The target is a two-component system response regulator from Desulfuromonas sp.

Target sequence, possibly a single domain: MERSRWPGMVRQLMAKTVLVVDDSASTRQTVTFVLGRSGYSVVAAIDGIDALRKIAEEPIDLIVTEVNMPNLSGVDFVEEVRKSEGCVDIPVIVLTIENDQKVRKRMKQLDCADWLEKPLKTESLLSSVESALANSGGKH

Starting nanobody, numbered sequentially along the chain: QVQLQESGGGLVQAGGSLRLSCAASGSISSKFVLTWYRQAPGKQREWVATMAGGGGTFYASSVEGRFTLSRDNAKNTVYLQMNSLKPEDTAVYYCNLFQKGADYWGQGTQVTVSS

The two are predicted to dock like this:
């Protein structure tokens, strides 16, 4: 018996889940507040190791990450995401004070969707997240 | 339920090598995170190296170039090859496996590097 299609489609959408990875507590709190008010579910991680654990534990629709963090860096974290089954296409937005061109180039090679400079601008973050999720959904 | 057994520690002279093993029993997810930590007497536990299910390996700057992770999937075992050992590498080394929302820890293995 083949299930062809649902004429009513989904009547209630699940919130998209965003993983924020930053060793700054204030940044994690601000991003969580801003995105939470816009209807996103937000999961926070304090460094790249914690972020790998979060990715391994639950589905993530988008990542906002710092680059420079203790233990595992944002670059190394994203490299692993791009290798991980079921995670290779998760959009990644960088939010950082980092301006090293080698790092920017590497994150572009890892298919980073956007690069946002700190200090955080609410409107830029919201626009970037919305755009990145819209582009990801177009690959269905 | 997963159980971890570490082995391979011991006493070695500076410049020497050891290979630690972290053998896991039970089912291992494709989305695992396996991390070596170490703790010297009177110090905080410190990150040493991590292997993730995607195959990535990552190292603390203090050990990069000297330590190498590898994996034997048939034996569910991750190895930490430690070369060019220094006295400051002396510590109890712990293996942590994270998968399916749970942490599993080994009991630790002592590495002692004499000068």
């Amino acid at each position: 018996m083949e299930r062809s299609r649902w004429p009513g489609m989904v009547r209630q959408l699940m919130a998209k889940t965003v993983l924020v990875v930053d060793d700054s507590a204030s940044t994690r709190q601000t991003v969580t507040f801003v995105l939470g008010r816009s209807g996103y579910s937000v999961v926070a991680a304090i460094d790249g190791i914690d972020a790998l654990r979060k990715i391994a534990e639950e589905p993530i629709d988008l990542i906002v990450t710092e680059v420079n963090m203790p233990n595992l860096s944002g670059v190394d974290f994203v490299e692993e995401v791009r290798k991980s089954e079921g995670c290779v296409d998760i959009p990644v937005i960088v939010l950082t004070i980092e301006n090293d061109q080698k790092v920017r180039k590497r994150m572009k090679q890892l298919d980073c969707a956007d690069w946002l400079e700190k200090p955080l601008k609410t409107e830029s973050l919201l626009s970037s997240v919305e755009s990145a999720l819209a582009n990801s959904g177009g690959k269905h | 339920q997963v159980q971890l057994q570490e082995s391979g520690g011991g006493l070695v002279q500076a410049g020497g090598s050891l290979r630690l093993s972290c053998a896991a029993s039970g089912s291992i997810s494709s989305k695992f995170v396996l991390t070596w930590y170490r703790q010297a007497p009177g110090k905080q536990r410190e990150w040493v190296a991590t292997m993730a299910g995607g195959g990535g390996t990552f190292y603390a700057s203090s050990v990069e170039g000297r330590f190498t992770l590898s994996r034997d999937n048939a034996k569910n075992t991750v190895y930490l090859q430690m070369n060019s050992l220094k006295p400051e590498d002396t510590a109890v080394y712990y293996c942590n496996l994270f998968q399916k929302g749970a942490d599993y820890w080994g009991q630790g293995t002592q590495v002692t590097v004499s000068s």

All structures and effects on binding described here are computed predictions, not measurements.

## Variant 1: G55L

Problem: Leucine replaces Gly55 in the binder's CDR2 loop. Is the G55L variant predicted to hold onto the target as well as before?

Solution: No, it is predicted to hold on far less well. Gly55 only grazes target Glu80, yet with leucine the binder has no reliably modelled placement. So little contact is at stake that the cause may lie in the loop, where glycine permits backbone shapes that other residues resist. The starting design remains the current lead.

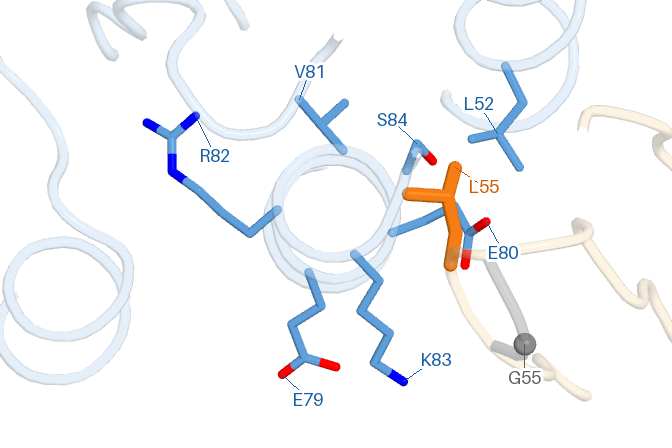
G55L laid onto the earlier design's pose, with the old residue in gray, the new side chain in orange and target residues, including Glu80 and Lys83, in blue. Here and below, any dashes link polar atoms that lie close in one sampled model; some don't hold up in repeat predictions, and the text doesn't count them.

## Variant 2: A52K

Problem: Is complex formation favoured or disfavoured by A52K, in CDR2?

Solution: Strongly disfavoured, in the prediction. Ala52 rests against target Glu80, and lysine keeps that contact and adds a salt bridge. Elsewhere, binder Phe58 and Gly101 gain contacts, but Gly54 loses its hydrogen bond to Glu80, and Val33 and Trp47 part from target Leu52 and Leu72, respectively. The long side chain probably disturbs the fit more than its charge can repay. The swap is dropped.

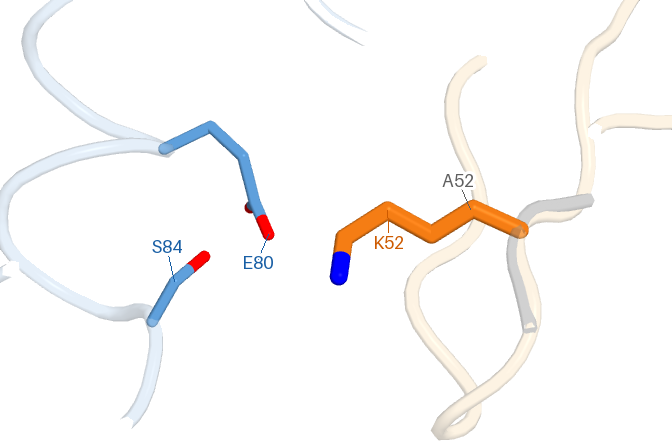
A52K, with the old binder laid onto the new pose, beside target Glu80 and Ser84.

## Variant 3: K31W

Problem: Say plainly whether K31W, in CDR1, helps or harms binding.

Solution: It harms predicted binding. Lys31 lies against target Ala56, while tryptophan also reaches Ile55 and Cys87. The wider contact does not explain the decline, but it shows that touching more of the target need not improve a design. Lys31 stays.

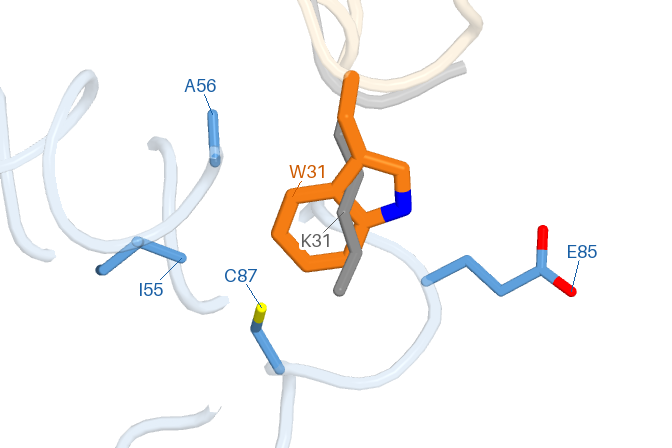
K31W with target Ile55, Ala56, Glu85 and Cys87.

## Variant 4: G56N

Problem: Is binding preserved in the G56N variant, which puts asparagine into CDR2?

Solution: Yes, predicted binding is essentially preserved. Gly56 hydrogen-bonds to target Glu80 through its backbone. Asparagine bonds to both Glu80 and Lys83 and leans against the latter. These polar contacts may only just repay the cost of shedding water and giving up glycine's flexibility. The current lead keeps Gly56.

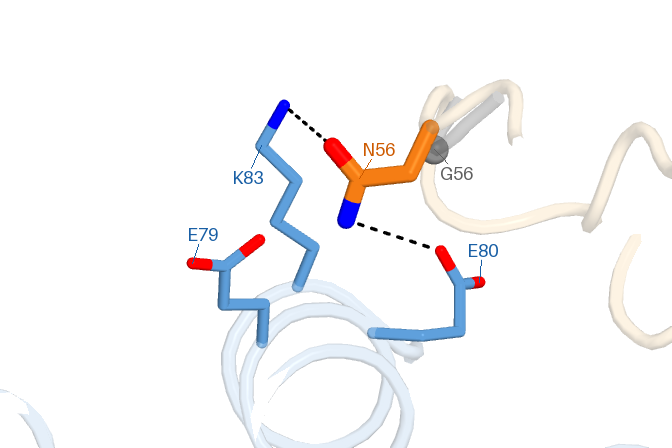
G56N with target Glu79, Glu80 and Lys83.

## Variant 5: A52Y

Problem: Does A52Y, which puts an aromatic ring into CDR2, push affinity up or down?

Solution: Predicted affinity goes far down. Alanine sits against target Glu80, whereas the tyrosine variant yields no trustworthy bound structure. Together with the lysine result, this suggests too little room for a large side chain. The swap is discarded.

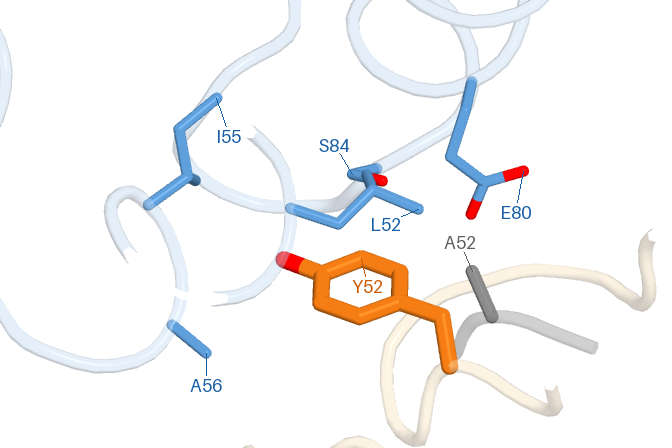
A52Y among target residues including Leu52, Glu80 and Ser84.

## Variant 6: F58M

Problem: With methionine replacing Phe58 in CDR2, does the F58M variant still hold onto the target as well?

Solution: No, its modelled hold is much weaker. The phenylalanine ring lies across target Leu72, Asp76 and Glu80, and without it the binder's position is uncertain. Methionine is also hydrophobic, but a flexible chain is probably a poor substitute for a broad, rigid face. Phe58 is retained.

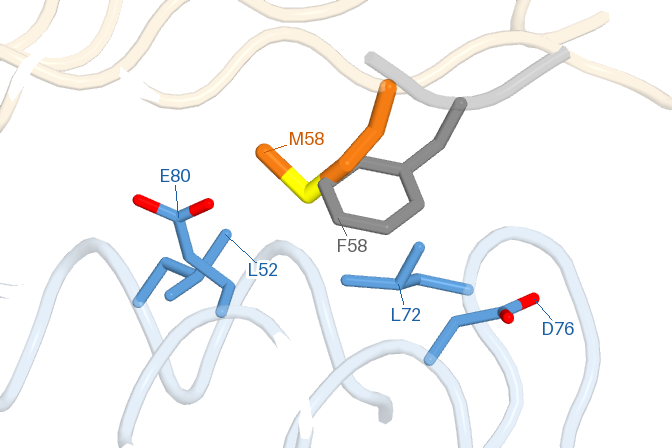
F58M with target Leu52, Leu72, Asp76 and Glu80.

## Variant 7: G101A

Problem: Does G101A, in the binder's CDR3 loop, favour or disfavour complex formation?

Solution: It is predicted to favour it. Gly101 only brushes Glu57, on a target helix, while alanine settles against that residue. The methyl group plausibly fills a small gap, since even a charged glutamate offers carbon atoms for packing. This variant becomes the current lead.

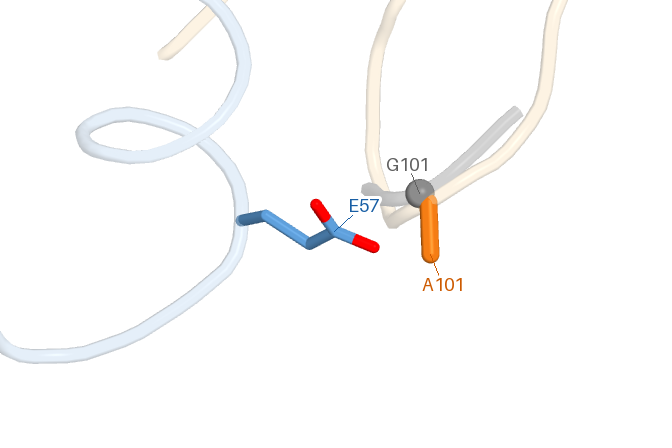
G101A beside target Glu57.

## Variant 8: A52I

Problem: In plain terms, does A52I in CDR2 help or harm the current lead?

Solution: It greatly harms predicted binding. Alanine's contact with target Glu80 gives way to a complex that cannot be modelled with confidence. Charged, aromatic and branched aliphatic replacements have now all fared badly, which points to size as the shared problem. Ala52 stays.

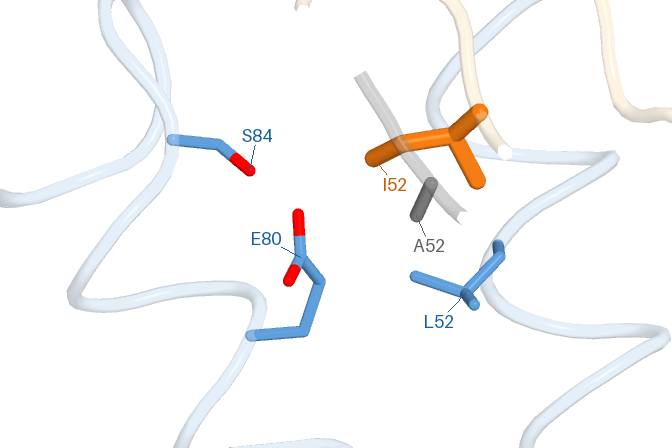
A52I with target Leu52, Glu80 and Ser84.

## Variant 9: G55A

Problem: Is binding preserved when G55A adds a methyl group to CDR2?

Solution: No, predicted binding is sharply reduced. Glycine skims target Glu80 and Lys83, alanine skims just Glu80, and binder Thr50 gains a contact with target Ile49. These small shifts do not account for so large a loss. A turn that depends on glycine would fit both this result and the leucine one. The swap is not kept.

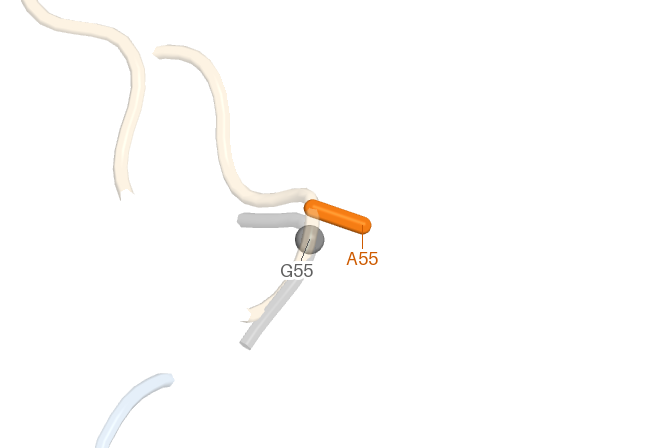
G55A, with no target residue near enough to be drawn.

## Variant 10: G55K

Problem: Which way does G55K, a positive charge in CDR2, push the binder's affinity?

Solution: Steeply down, by the prediction. Gly55 makes only glancing contact with target Glu80 and Lys83, and the lysine variant finds no dependable placement. Small, hydrophobic and charged side chains all do poorly here, strengthening the inference that the backbone needs glycine. The current lead is unchanged.

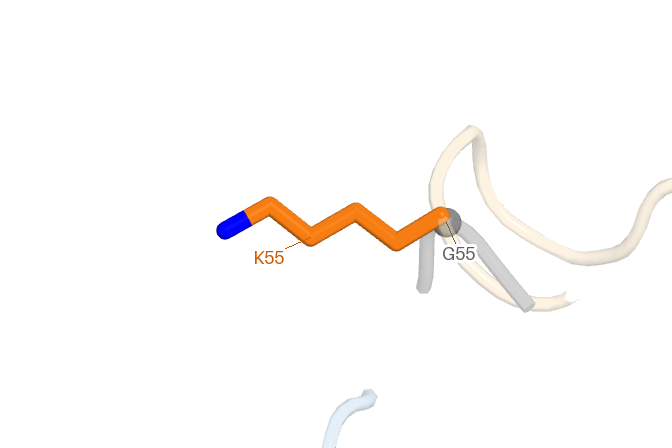
G55K laid onto the earlier design's pose, with no target residue close enough to show.

## Variant 11: G54W

Problem: Does the G54W variant, with tryptophan in CDR2, grip the target as well as the current lead?

Solution: No, it is expected to grip far less well. The Gly54 backbone hydrogen-bonds to target Glu80, and tryptophan trades that bond for contact with target Leu52. Binder Ala52 also loses touch with Glu80, and binder Phe58 with target Asp76. The bulky ring seems to prise the loop away from that helix. Gly54 stays.

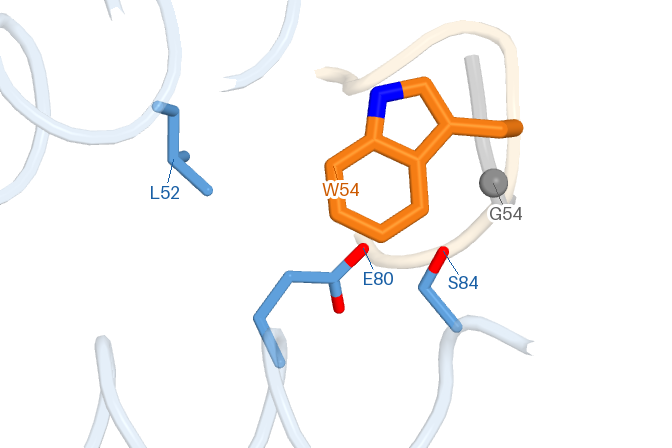
G54W, with the old binder laid onto the new pose, near target Leu52, Glu80 and Ser84.

## Variant 12: A102G

Problem: Is complex formation favoured or disfavoured by A102G, which removes a methyl group from CDR3?

Solution: Favoured, as computed. Neither residue at this position makes lasting contact with the target, but binder Phe98 now reaches target Ala56. The benefit is probably indirect, with glycine letting the loop seat its other residues better. The swap joins G101A in the current lead.

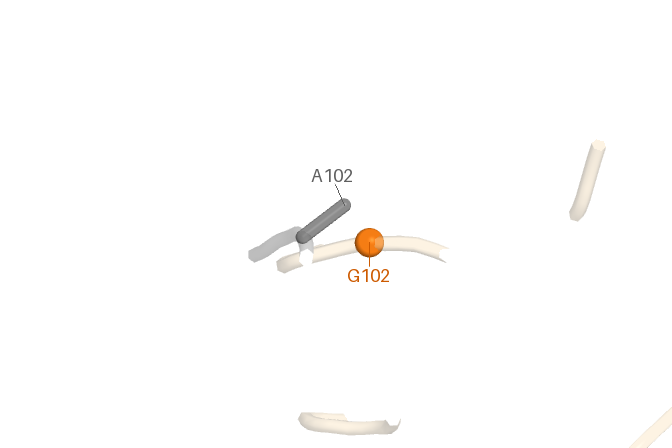
A102G, with no target residue within drawing distance.

## Variant 13: F58Y

Problem: Does F58Y, which adds a hydroxyl to the CDR2 ring, help or harm binding?

Solution: It helps predicted binding. Tyrosine keeps the ring's contacts with target Leu72, Asp76 and Glu80, and adds hydrogen bonds to the backbone and side chain of Glu80. Binder Trp47 and Thr50 also pick up contacts with target Leu72 and Ile49, respectively. Unlike methionine, tyrosine preserves the flat face, and its hydroxyl likely anchors it further. The current lead takes on F58Y.

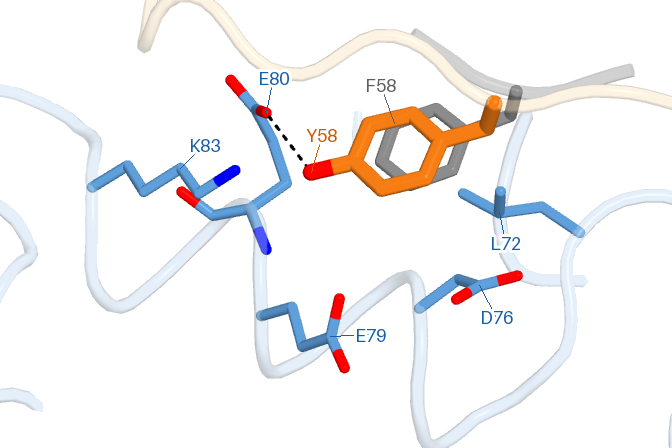
F58Y among target residues including Leu72, Asp76 and Glu80.

## Variant 14: K100R

Problem: Is binding preserved in the K100R variant, which exchanges one basic CDR3 residue for another?

Solution: Yes, it is predicted to be about the same. Lysine rests against target Glu57, while arginine makes only faint contact with Ala56 and Glu57. Neither forms a modelled salt bridge, and the lost packing appears to matter little. Lys100 is kept.

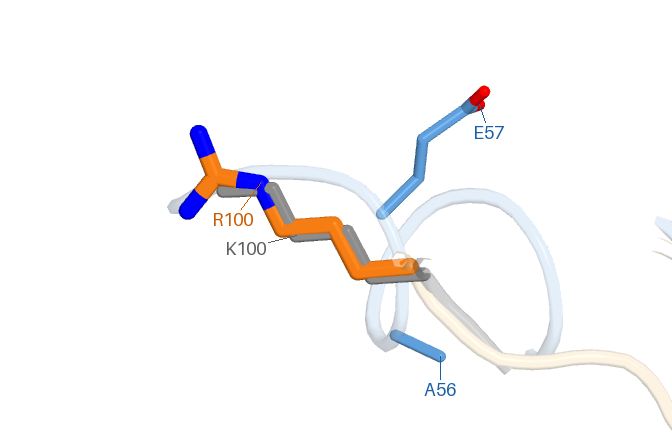
K100R with target Ala56 and Glu57.

## Variant 15: F98Q

Problem: In your view, does F98Q in CDR3 push affinity up or down?

Solution: Down, according to the prediction. Phe98 covers target Arg53, Ala56 and Glu57, whereas glutamine engages only Arg53, albeit with a hydrogen bond. Binder Lys100 gains a backbone bond to Ala56, but Trp47 loses target Leu72, and Tyr58 loses target Asp76 and its bond to the Glu80 backbone. The broad ring may therefore steady the whole interface. The swap is dropped.

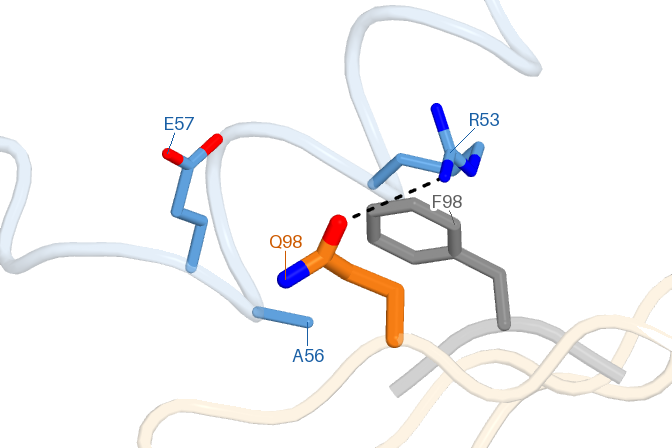
F98Q with target Arg53, Ala56 and Glu57.

## What the target wants from a binder

The best design carries F58Y, G101A and A102G, and is predicted to bind far better than the starting nanobody, with a confidently modelled interface.

Final sequence: QVQLQESGGGLVQAGGSLRLSCAASGSISSKFVLTWYRQAPGKQREWVATMAGGGGTYYASSVEGRFTLSRDNAKNTVYLQMNSLKPEDTAVYYCNLFQKAGDYWGQGTQVTVSS

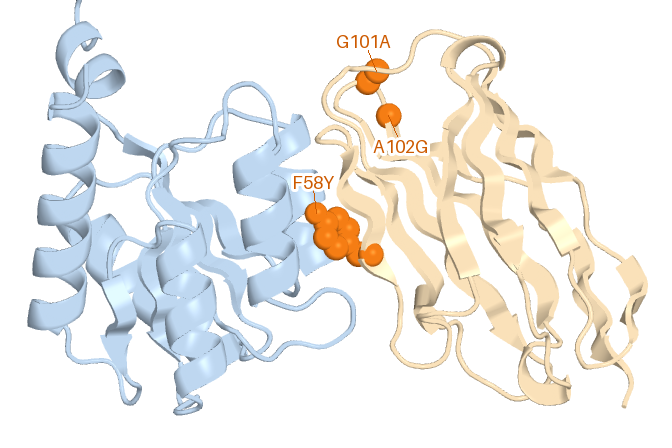
The final complex, with the target in pale blue, the binder in pale orange and the side chains that differ from the start as orange spheres.

The predictions favour a compact CDR2 fitted around target Glu80. That means a small residue at binder position 52, glycine at 54 and 55, and backbone hydrogen bonds from Gly54 and Gly56, although position 56 also tolerates asparagine. Position 58 does best with an aromatic ring, especially tyrosine, which both packs and hydrogen-bonds.

Along target Arg53, Ala56 and Glu57, they favour phenylalanine at binder position 98, alanine at 101 and glycine at 102. In the final model, binder Asp103 forms a salt bridge with Arg53, and Asn96 hydrogen-bonds to it. Binder Lys31, Val33, Thr50 and Lys100 add packing, while framework Trp47 covers target Ile49, Asn71 and Leu72. Of these supporting residues, only the lysines are tested by a swap.

The predictions argue against bulk at binder positions 52 and 54, side chains at 55, tryptophan at 31, and removing the rings at 58 and 98. A new salt bridge or hydrogen bond appears to be a poor bargain when it disturbs the surrounding fit.